# Mutating a minibinder against a PAS domain-containing protein

Target, from *Rhodothalassium salexigens*: MRTDFSLDDIAWPGGRIVFQWWCEARRGTSLPTRADFSPTILGRYLSGICLVTVPEAGGALRFRLAGTGIARALGWDPTGHALVDLPAAKPLVDRCCWAVEHRSPYLCCDQPLSVLGKGYLTHSSVVVPLADESGRVAILIGHVHFASSFSR

Starting binder: MKSEEEIEEKKERLEKKAKKIINSSPLSKEQKDQLIDFMNILIDDFPENFDEEEVEKLANQVIKASEQ

The target's site combines hydrophobic residues (Phe37, Pro39, Leu46, Ile49, Leu51, Leu65) with polar Thr40 and positively charged Arg34 and Arg64. The 68-residue binder meets it with helices 2 and 3 and their connecting loop. All structures and binding outcomes here are computed, not measured.

Each design mutates the working design, the best binder so far, which stays unchanged unless a replacement is stated.

## Leu35His + Ala65Pro

Problem: Binder Leu35 (helix 2) grazes target Thr68, and the backbone of binder Ala65 (helix 3) hydrogen-bonds to target Arg72. Do you think these mutations push predicted affinity up or down?

Solution: Neither, it seems. Both contacts lapse, suggesting they contribute little.

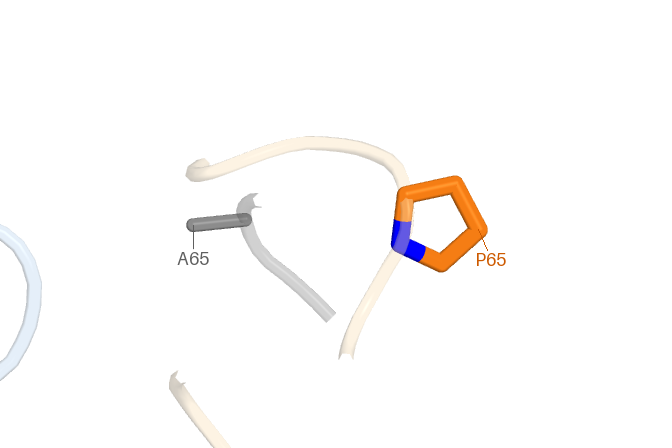
Ala65Pro, with no target residue near enough to draw; close-ups show old side chains gray, new ones orange and target residues blue. Only one of the repeated predictions is pictured each time, with dashes for its possible hydrogen bonds; the text follows the consensus of the predictions, so the two can differ.

## Ile41Trp + Gln61Tyr

Problem: Binder Ile41 (helix 2) rests against target Arg64 and Leu65, and binder Gln61 (helix 3) against target Gly43. Does this pair weaken or strengthen predicted binding?

Solution: It weakens it. No reliable pose emerges; either bulky ring might crowd the interface.

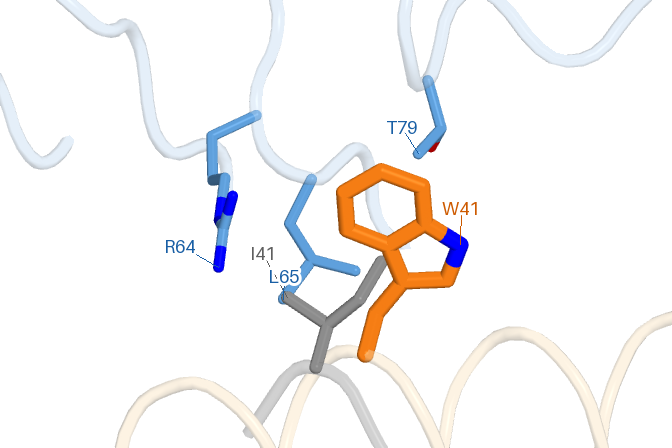
Ile41Trp beside target Arg64, Leu65 and Thr79.

## Phe46His + Ala65Asp

Problem: The binder's loop residue Phe46 nestles among target Arg34, Phe37, Pro39 and Leu51, while binder Ala65 bonds to target Arg72. Claim: this design and the working design have similar predicted affinity. True or false?

Solution: False; modelled binding is worse, and the docking is uncertain. Polar histidine may suit this largely hydrophobic pocket poorly, though the aspartate could contribute.

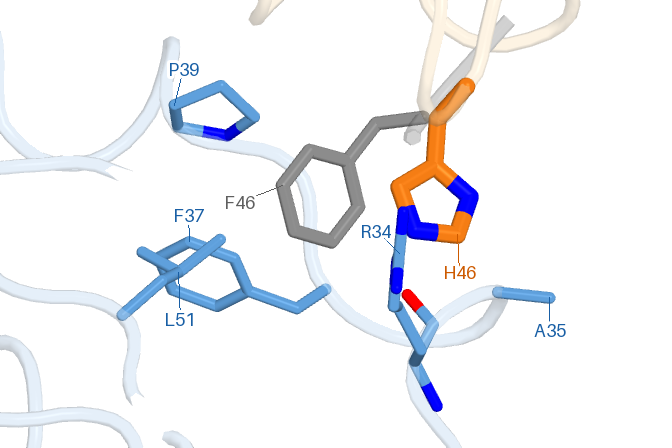
Phe46His among target Arg34, Phe37, Pro39 and Leu51.

## Ala65Gly

Problem: Binder Ala65 holds target Arg72 through its backbone. Would you expect glycine to push affinity up or down?

Solution: Neither, by prediction. Glycine makes no lasting contact, so the hydrogen bond again looks dispensable.

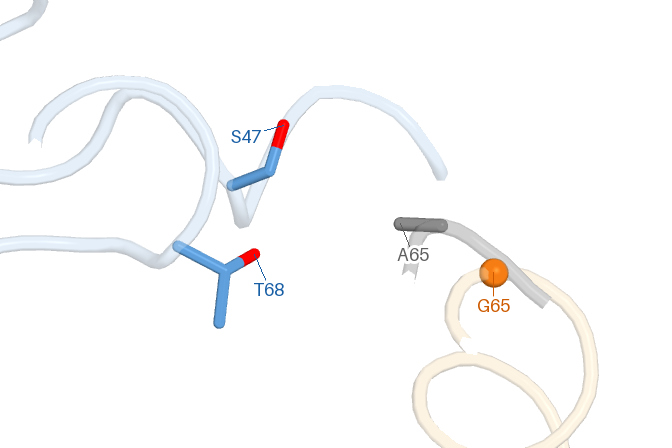
Ala65Gly near target Ser47 and Thr68.

## Phe46Leu

Problem: Binder Phe46 fills the pocket by target Phe37 and Leu51. Does leucine weaken or strengthen predicted binding?

Solution: It weakens it, leaving no trustworthy pose. Hydrophobicity alone seems insufficient; the pocket probably needs the large, flat ring.

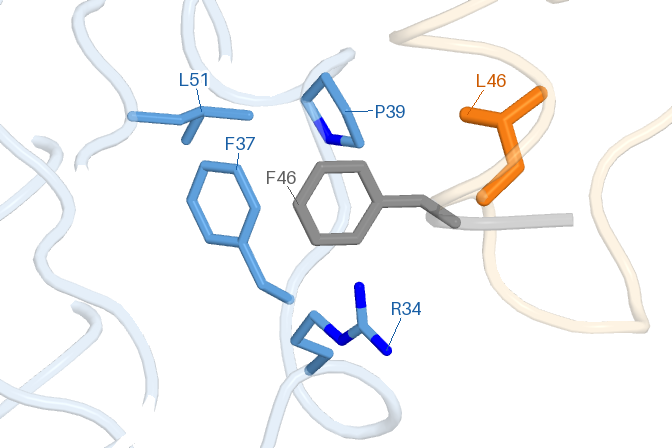
Phe46Leu overlaid on the earlier pose, with target Arg34, Phe37, Pro39 and Leu51.

## Phe38Ala

Problem: Binder Phe38 (helix 2) covers target Leu46, Ile49, Leu65 and Gly67. Claim: alanine leaves predicted affinity about equal. True or false?

Solution: False; predicted binding is worse, and the binder cannot be placed reliably. A methyl group probably leaves this hydrophobic patch unfilled.

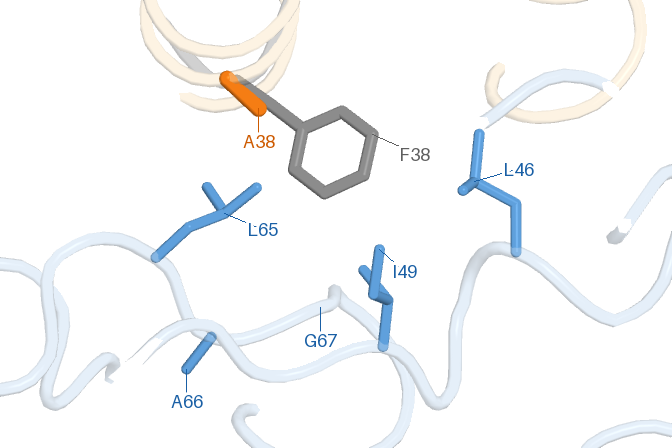
Phe38Ala overlaid on the earlier pose, with target Leu46, Ile49, Leu65 and Gly67.

## Leu42Pro + Ala65Asp

Problem: Binder Leu42 (helix 2) touches target Pro39 and Leu65, and binder Ala65 bonds to target Arg72. In your view, does predicted affinity go up or down?

Solution: Down, with no dependable pose. Proline may disrupt helix 2, but its effect cannot be separated from the aspartate's.

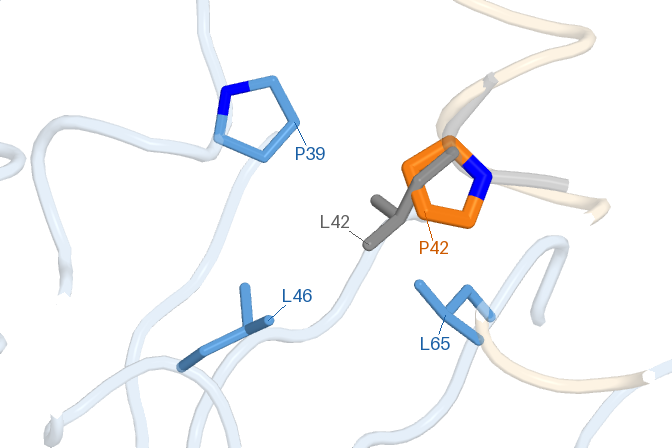
Leu42Pro near target Pro39, Leu46 and Leu65.

## Ala65Asn

Problem: Binder Ala65 makes its backbone bond to target Arg72. Does asparagine weaken or strengthen predicted binding?

Solution: It strengthens it greatly, and this becomes the working design. Asn65 only brushes target Arg44 and Ser47, while binder Gln61 gains contact with target Arg44. These modest changes hardly explain so large a gain.

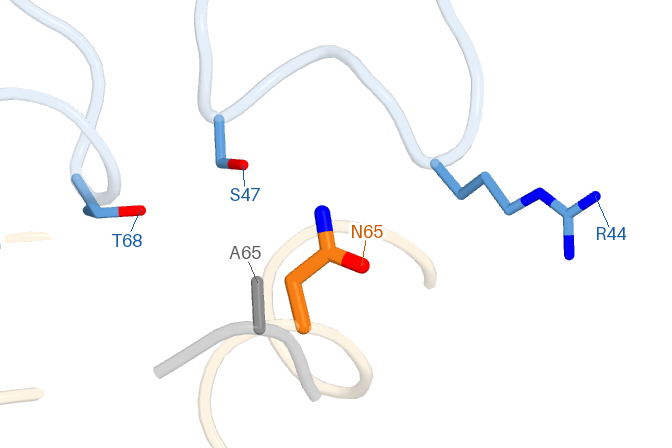
Ala65Asn near target Arg44, Ser47 and Thr68.

## Glu48Ile + Leu58Tyr

Problem: The binder's loop residue Glu48 skims target Ala35, and binder Leu58 (helix 3) lies against target Thr40 and Leu46. Claim: predicted affinity stays about equal. True or false?

Solution: False; modelled binding is far worse, and the pose is unresolved. Tyrosine may be too bulky here, though neither mutation is tested alone.

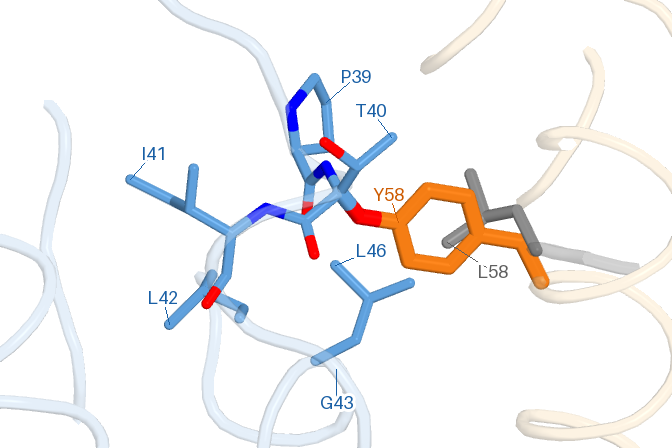
Leu58Tyr beside target Pro39, Thr40, Gly43 and Leu46.

## Asp37Lys + Lys57Tyr

Problem: Binder Asp37 (helix 2) and Lys57 (helix 3) make no persistent target contact. What is your guess: does predicted affinity go up or down?

Solution: Up, and both mutations join the working design. Lys37 reaches target Thr79, Tyr57 lies over target Thr40 and Gly43, and binder Gln34, Phe38 and Asn49 gain contacts. The broader interface probably helps, but neither mutation can be credited alone.

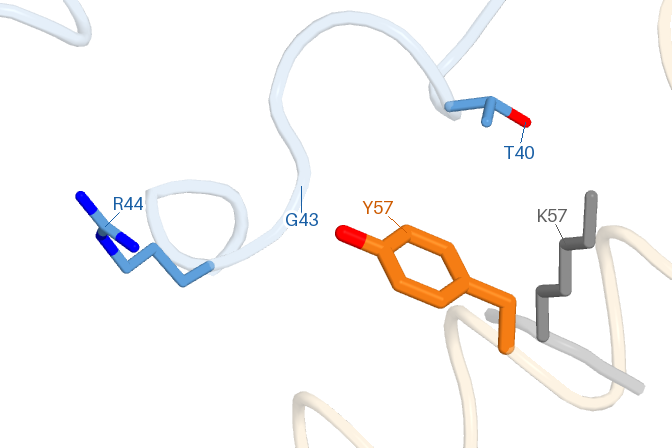
Lys57Tyr beside target Thr40, Gly43 and Arg44.

## Asp45Lys

Problem: Binder Asp45 (helix 2) forms salt bridges with target Arg34 and Arg64. Does lysine weaken or strengthen predicted binding?

Solution: It weakens it sharply. Despite a backbone hydrogen bond with target Arg34, lysine puts positive charge beside both arginines, probably turning attraction into repulsion. Binder Asn49 and Tyr57 also lose contacts.

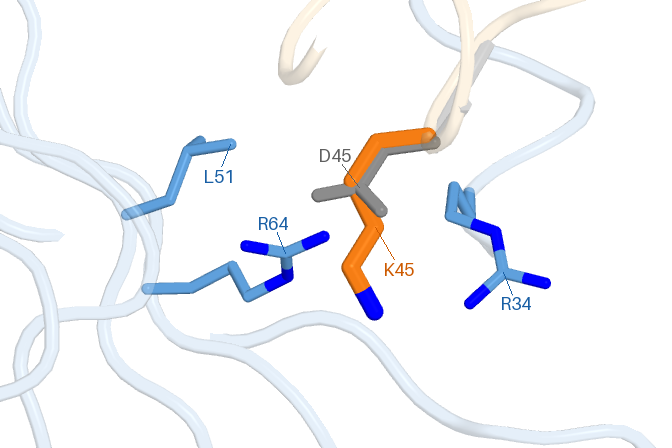
Asp45Lys with target Arg34, Leu51 and Arg64.

## Phe46Leu + Leu58Met

Problem: Binder Phe46 occupies the pocket by target Phe37, and binder Leu58 touches target Pro39, Thr40 and Leu46. Claim: predicted affinity stays about equal. True or false?

Solution: False; computed binding is far worse. Met58 keeps the same partners, but the new leucine retains only target Pro39, and other contacts shift. Since Phe46Leu alone also lowers predicted affinity, the missing ring is the likelier cause.

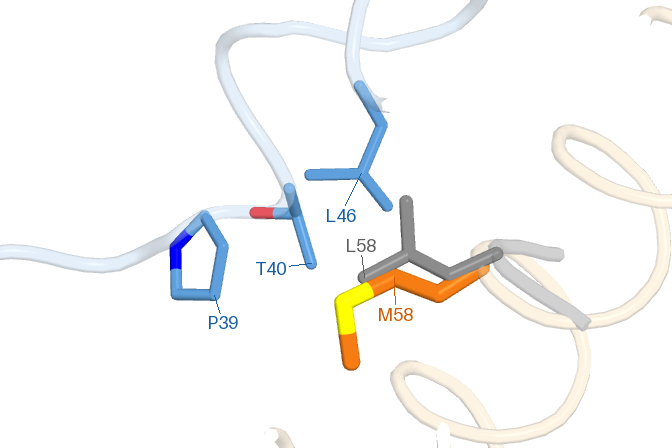
Leu58Met against target Pro39, Thr40 and Leu46.

## Glu54Leu

Problem: Binder Glu54 (helix 3) touches and hydrogen-bonds to target Thr40. Would you say leucine pushes predicted affinity up or down?

Solution: Far down. Leucine still touches the threonine but cannot form that bond, and binder Asp45 loses its salt bridge to target Arg34. The hydrogen bond may help align the interface.

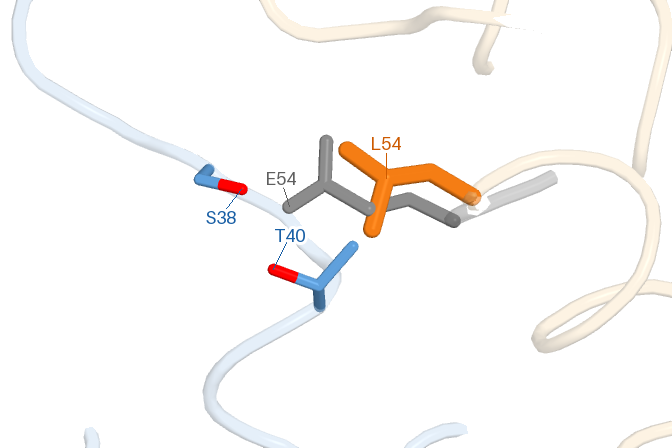
Glu54Leu near target Ser38 and Thr40.

## Phe50Leu

Problem: The binder's loop residue Phe50 leans on target Pro39. Does leucine weaken or strengthen predicted binding?

Solution: It strengthens it, so Leu50 enters the working design. It only grazes target Pro39 and Thr40, and binder Gln34, Asn49 and Leu58 each lose a contact, leaving the gain unexplained.

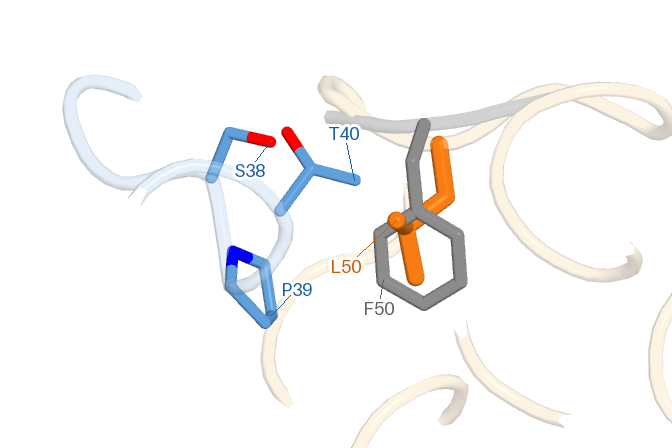
Phe50Leu near target Ser38, Pro39 and Thr40.

## Phe38Tyr

Problem: Binder Phe38 sits on target Leu46, Ile49, Leu65 and Gly67. Claim: tyrosine leaves predicted affinity about equal. True or false?

Solution: True. Tyrosine keeps most of the packing and hydrogen-bonds to the backbone of target Leu46, while binder Lys37 gains a salt bridge to target Asp77. Given the alanine result, the ring seems to be what matters.

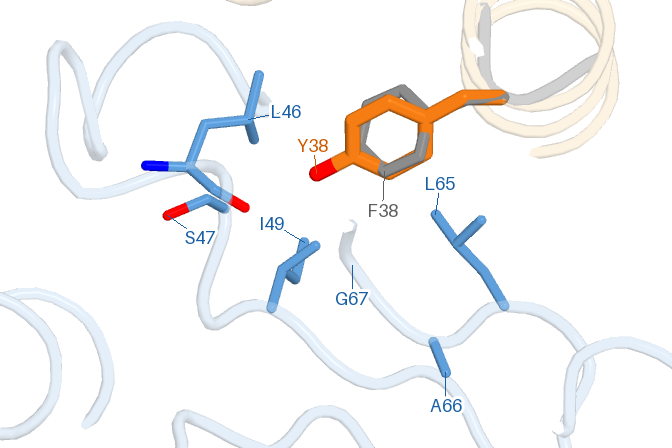
Phe38Tyr among target Leu46, Ile49, Leu65 and Gly67.

## Asn49Thr + Gln61Ile

Problem: The binder's loop residue Asn49 hydrogen-bonds to the backbone of target Ala35 and Phe37 and touches target Ser38. Binder Gln61 meets target Gly43. Do you expect affinity to go up or down?

Solution: Up, by prediction, and both mutations enter the working design. Thr49 keeps only the bond to target Phe37, Ile61 adds target Leu46, and binder Glu48 settles against target Ala35. Extra hydrophobic packing may help, though the mutations are not tested separately.

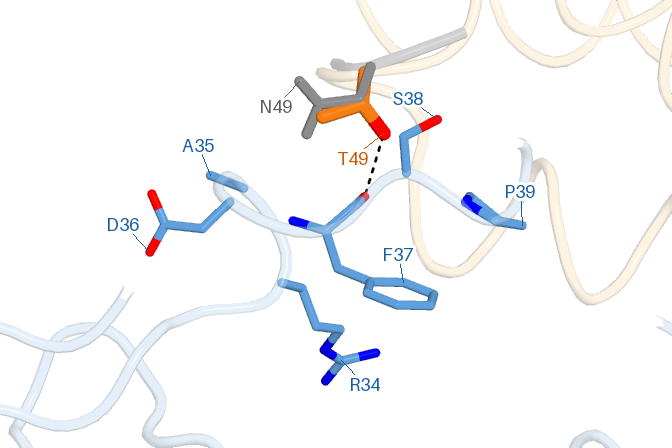
Asn49Thr beside target Ala35, Phe37 and Ser38.

## Asn40Arg

Problem: Binder Asn40 (helix 2) has no stable target partner. Does arginine weaken or strengthen predicted binding?

Solution: Neither; it holds steady. Arginine finds no partner either, so this position probably lies outside the interface.

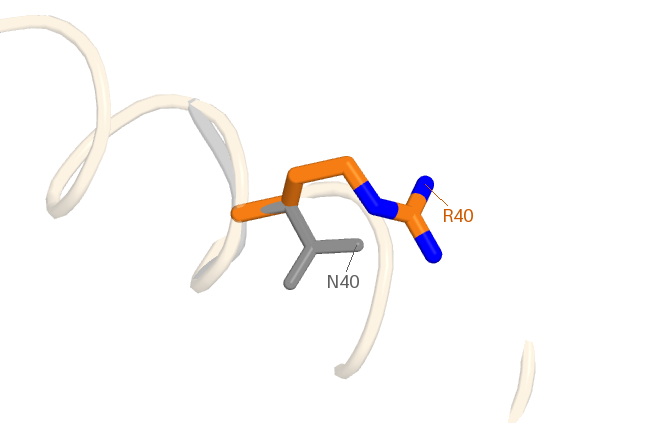
Asn40Arg, with no target residue near enough to draw.

## The final design

The best design carries Asp37Lys + Asn49Thr + Phe50Leu + Lys57Tyr + Gln61Ile + Ala65Asn. It is predicted to bind far better than the starting binder, with a confidently modelled interface.

Final binder: MKSEEEIEEKKERLEKKAKKIINSSPLSKEQKDQLIKFMNILIDDFPETLDEEEVEYLANIVIKNSEQ

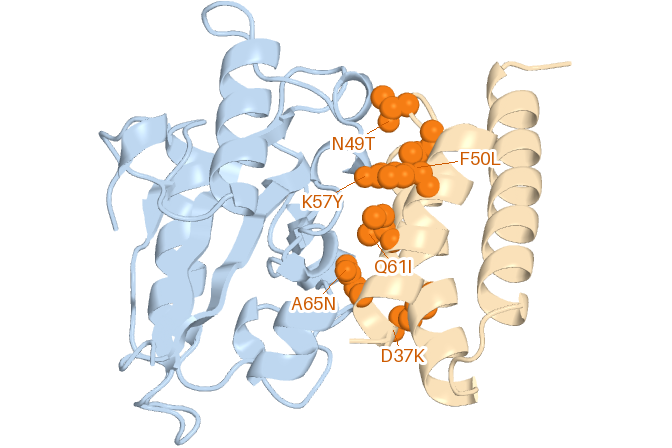
The final complex, with the target pale blue, the binder pale orange and changed side chains as orange spheres.

## What this target wants

The predictions favor two aromatic anchors on the binder: phenylalanine or tyrosine at 38, over target Ile49 and Leu65, and phenylalanine at 46, by target Phe37 and Leu51. Binder Ile41, Leu42 and Leu58 supply surrounding hydrophobic packing.

They also favor acidic binder residues facing the target's arginines, especially Asp45, and a hydrogen-bonding partner for target Thr40, such as binder Glu54. Binder Asn65 and Leu50 help for unclear reasons, while Lys37 with Tyr57 and Thr49 with Ile61 are supported only as pairs.

The models disfavor shrinking either anchor, positive charge at binder position 45 and leucine at 54. Proline at 42 and large rings at 41, 58 or 61 are also suspect, though each appears only alongside another mutation.